Editing a minibinder against a DUF86 domain-containing protein

The target is a DUF86 domain-containing protein from a Deltaproteobacteria bacterium.

Target sequence: MKPTAQNLLEATLQDLHSLEGGLRRSYELCLPVVNKSSLQPEDDDTIETLTSRYARTIDRLVRKMFRTLDAFELETSGSLLDVVLRAEKRGLISSSEQVRLMTELRNEIVHDYTHSNLEDLFSDVMEYTPAVFEILEKTQGHAQKLLDKIPPMSA

Starting binder sequence: DDDDEDELIEFLQEHRPEVNRFIKEIINDDDEMFDELVDALKTAPNPEALLEALKRLMERYRARRAQ

All structures and binding effects described here are computed, and however plausible they seem, none has been measured.

Step 1. With L50→K, in the binder's third helix, predicted affinity falls. The edit exchanges a hydrophobic side chain for a positive one, but neither design has a reliable placement on the target, so no contact can be held responsible. The starting design remains the current lead.

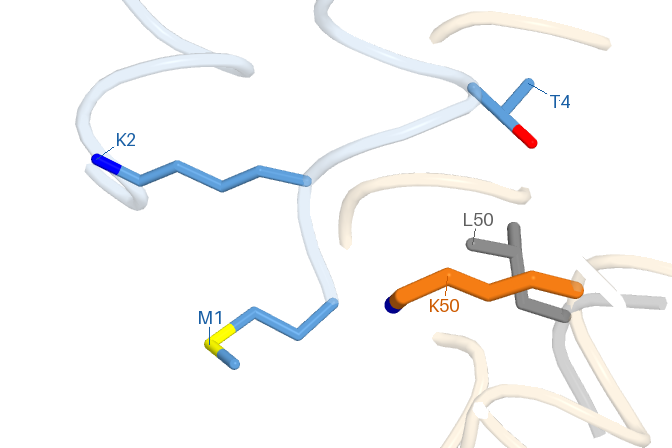
L50→K near target M1, K2 and T4, with the old side chain in gray, the new one in orange and target residues in blue. Dashes in these pictures mark polar contacts in a single prediction; the text counts only contacts that most of the models share.

Step 2. D31→S, in the second helix, lowers predicted affinity and is discarded. Serine keeps a small polar group but gives up the negative charge. That charge may be useful, although the binding geometry is too uncertain to identify a partner for it.

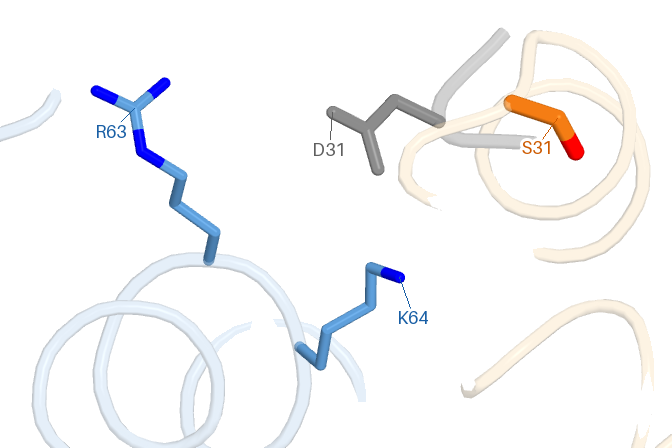
D31→S, shown with target R63 and K64.

Step 3. R16→E, in the first helix, leaves predicted affinity about the same. Neither design settles into a dependable pose, and reversing the charge here brings no evident benefit or cost. The current lead keeps R16.

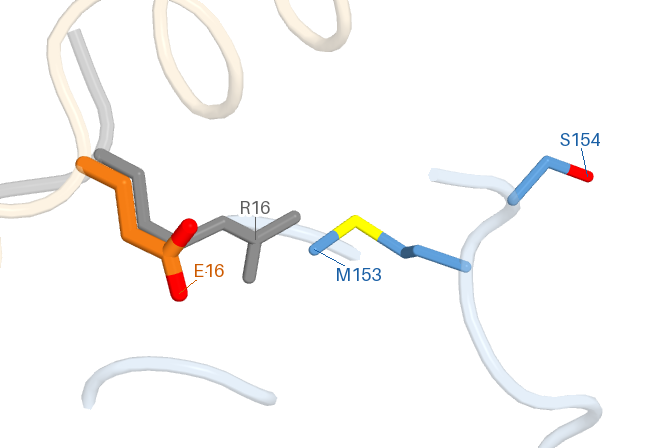
R16→E beside target M153 and S154.

Step 4. After D39→F, in the second helix, predicted affinity hardly moves. An aromatic ring offers far more nonpolar surface than aspartate, but the binder's placement stays unresolved and there is no sign that the ring finds a use. The edit is not kept.

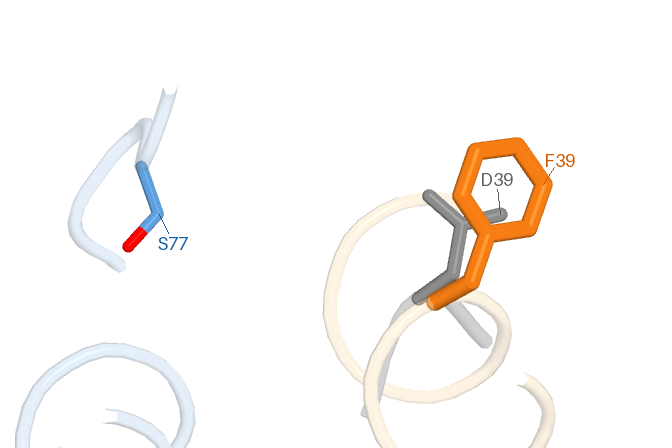
D39→F, with target S77.

Step 5. F34→E and L41→F are made together in the second helix, and predicted affinity falls. One replaces a ring with a charge, while the other enlarges a hydrophobic side chain. Either could disturb packing, but their effects cannot be separated and the pose remains doubtful. Both are dropped.

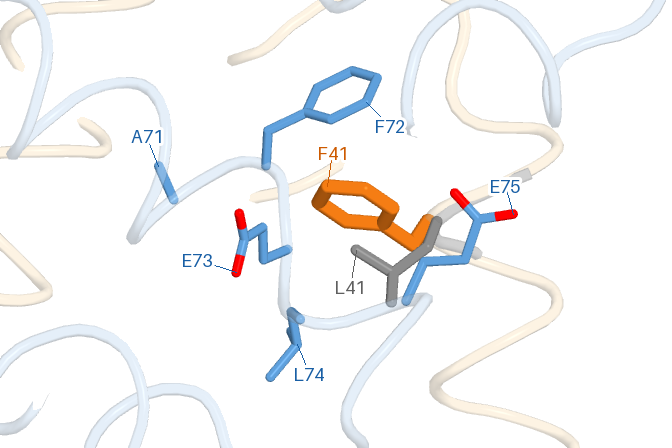
L41→F with target A71, F72, E73, L74 and E75, the old binder overlaid on the new pose.

Step 6. R16→Q makes no appreciable difference to predicted affinity and is set aside. Positive, negative and neutral side chains have now fared alike here. This suggests that the charge at position 16 matters little, at least in a binder that lacks a well-defined pose.

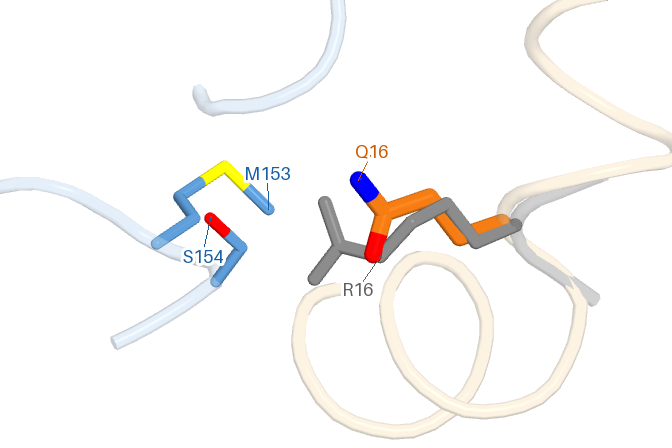
R16→Q near target M153 and S154.

Step 7. Combining D31→E with L41→F lowers predicted affinity, and neither is retained. Glutamate preserves the charge while extending it by one carbon, and phenylalanine adds bulk. Both pairs containing F41 have fared worse, which casts suspicion on the ring, but it is never tested alone and no trustworthy contacts are available.

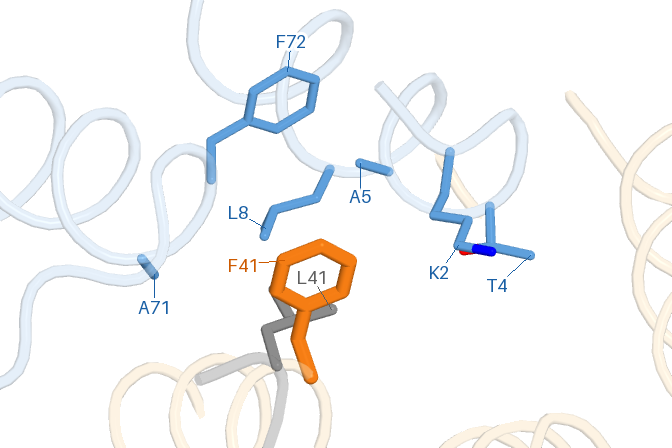
L41→F among target K2, T4, A5, L8, A71 and F72.

Step 8. Predicted affinity falls with D31→R, so the current lead keeps its aspartate. Removing the charge and reversing it are both unfavorable, as would be expected if position 31 faced a positive patch. With the pose still unsettled, this is only an inference.

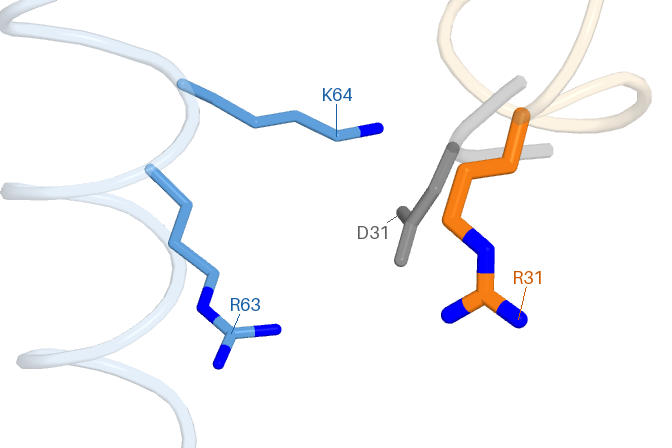
D31→R alongside target R63 and K64.

Step 9. I27→D and N28→E, neighbors in the first helix, together make predicted affinity fall. They add two negative charges to an already acidic binder and remove a hydrophobic side chain. The modelled complexes are too uncertain to show which change matters, and the pair is discarded.

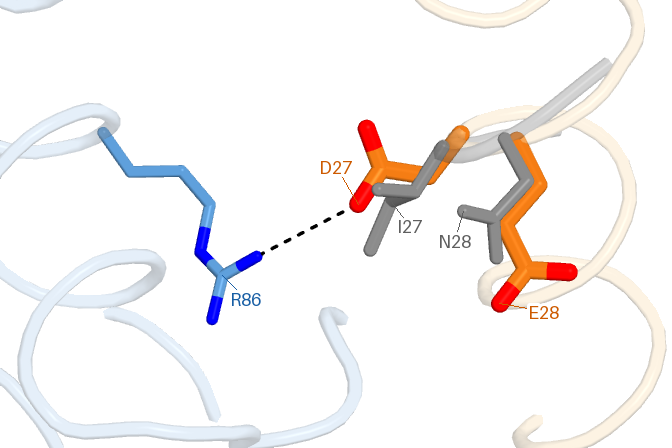
I27→D and N28→E with target R86, the old binder overlaid on the new pose.

Step 10. With I27→V, predicted affinity is essentially unchanged. Valine is one carbon smaller but keeps the branched, nonpolar character of isoleucine, which may be why it is tolerated. The placement is no clearer, and the starting design is still the current lead.

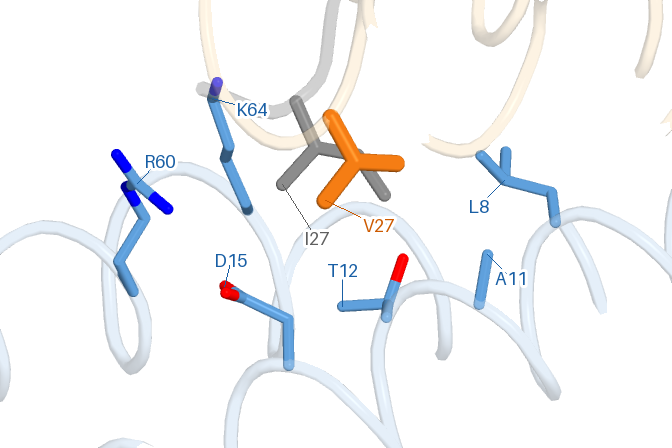
I27→V, shown with target L8, A11, T12, D15, R60 and K64.

Step 11. K42→Q, in the second helix, is paired with A44→T in the following loop, and predicted affinity rises sharply. Where the earlier pose was uncertain, specific contacts can now be described. Binder Q42 rests against target A71 and S77 and forms a hydrogen bond to the backbone of target E75. A neutral amide, able both to donate and to accept hydrogen bonds, plausibly suits this exposed loop. Binder T44 makes no persistent contact, though it could influence the shape of its own loop, so neither edit can take sole credit. The double variant becomes the current lead.

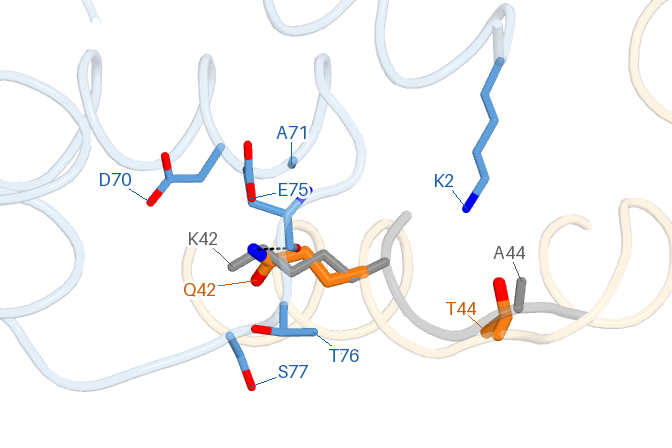
K42→Q and A44→T with target K2, D70, A71, E75, T76 and S77.

Step 12. When I23→A shortens a side chain in the first helix, predicted affinity falls. Isoleucine lies against target N7 and L8, whereas alanine reaches only L8. The larger side chain probably supplies close packing along this target helix that a methyl group cannot, and I23 is retained.

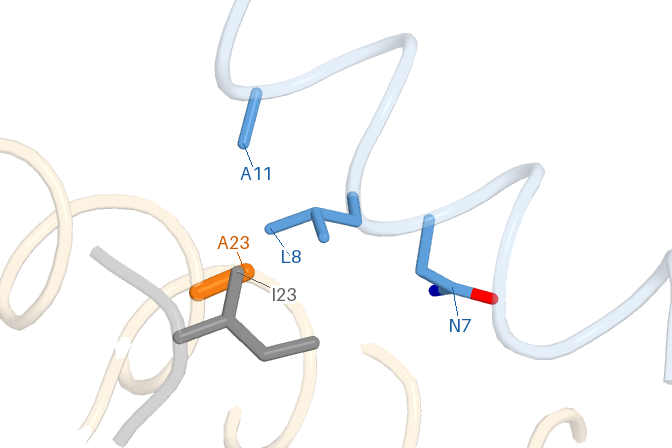
I23→A against target N7, L8 and A11.

Step 13. N28→T raises predicted affinity and gives a new current lead. Asparagine forms a hydrogen bond to target R60, while threonine only grazes target D15 and R60. The salt bridge between binder D31 and target R63 also disappears. Since the visible changes are mainly losses, the contacts do not account for the gain.

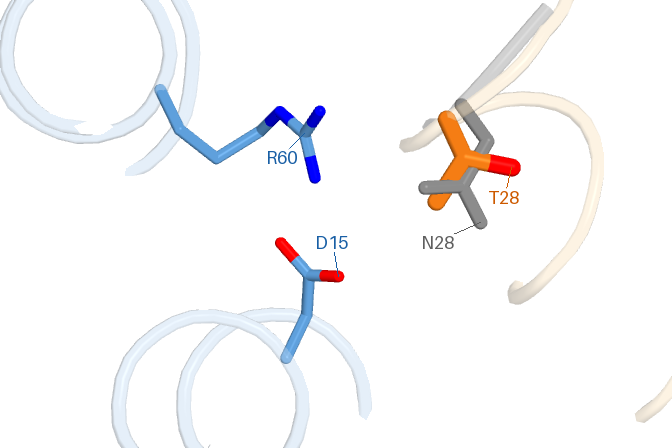
N28→T near target D15 and R60.

Step 14. L50→E produces a large rise in predicted affinity and is carried forward. Leucine leans on target M1, whereas glutamate lies against target K2 and T4 and forms hydrogen bonds with both the backbone and the side chain of T4. That threonine sits in the first turn of a helix, where unpaired backbone NH groups and a partial positive charge tend to attract a carboxylate. This interaction may explain the gain, and it would also fit the poorer result with lysine in step 1.

The rest of the interface adjusts as well. Binder D31 recovers its salt bridge with target R63, binder Q42 gains a hydrogen bond to target S77, and binder L41 trades its contact with target A71 for one with target K2.

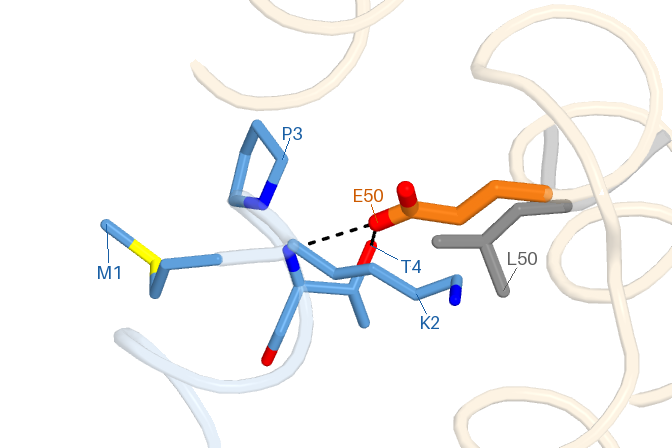
L50→E beside target M1, K2, P3 and T4.

Step 15. T28→Q, together with E59→A in the third helix, leaves predicted affinity about level. Threonine only brushes target D15, R60 and K64, while the longer glutamine forms a hydrogen bond to D15. Binder position 59 has no lasting target contact in either form. An exposed hydrogen bond may gain little over bonding to water, or the edits may offset each other. Neither is adopted.

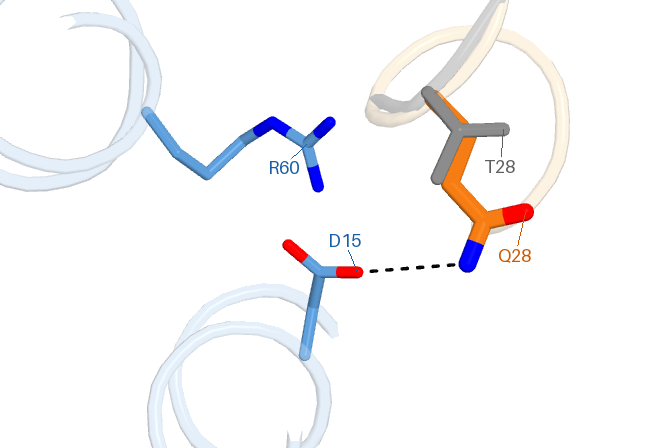
T28→Q with target D15 and R60.

Step 16. K24→R, in the first helix, has little effect on predicted affinity. Lysine just skims target Q14, and arginine keeps no regular contact. The position appears peripheral and the charge is conserved, so the current lead stands.

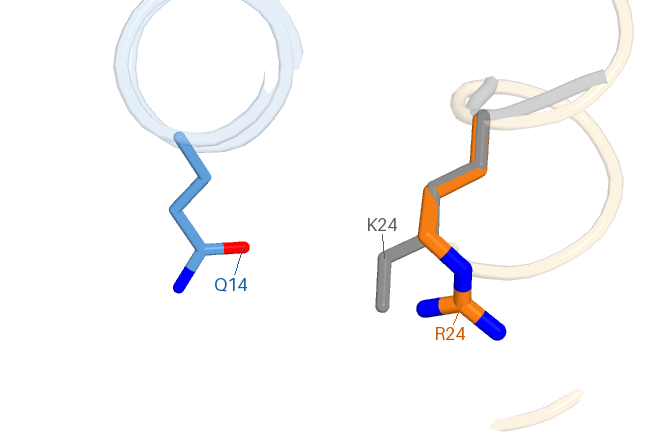
K24→R near target Q14.

The best design overall is the one from step 14, carrying N28→T, K42→Q, A44→T and L50→E. Its predicted affinity is far above that of the start, and its interface is modelled with confidence.

Final binder sequence: DDDDEDELIEFLQEHRPEVNRFIKEIITDDDEMFDELVDALQTTPNPEAELEALKRLMERYRARRAQ

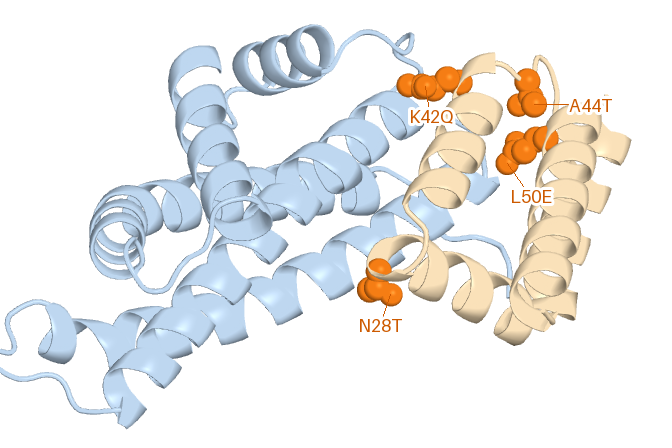
The final complex, with the target in pale blue, the binder in pale orange and side chains that differ from the start as orange spheres.

The predictions favor a binder that covers the target's N-terminal helix with nonpolar side chains and places polar groups around that patch. Binder I23, I27, F34 and L37 gather on target L8, with I27 extending to A11, T12 and D15. Binder L41 and L54 cover target T4, binder L8 and L12 meet target P3, and binder I9 contacts target M153. Most of these roles are read from the final model rather than isolated by an edit.

The largest predicted gains accompany two polar sites. Position 50 favors glutamate, bonded to target T4 at the start of the helix. Position 42 appears well served by glutamine, bonded to target S77 and the E75 backbone, though it was introduced together with T44. The backbones of binder L41 and T44 also bond to target K2. The target's basic patch is met by acidic side chains, with binder D31 pairing with R63 and K64, despite the like charge of nearby target D59, and binder D35 pairing with R67. Threonine is preferred to asparagine at position 28, for reasons that remain unclear.

The predictions argue against shortening I23 to alanine and, with less structural support, against lysine at 50 and serine or arginine at 31. Charges at 27 or 34 and phenylalanine at 41 also merit caution, although they were tried only in pairs and before the pose was defined. The substitutions tried at 16, 24 and 39 offer no predicted benefit, and an added hydrogen bond at the rim need not raise predicted affinity.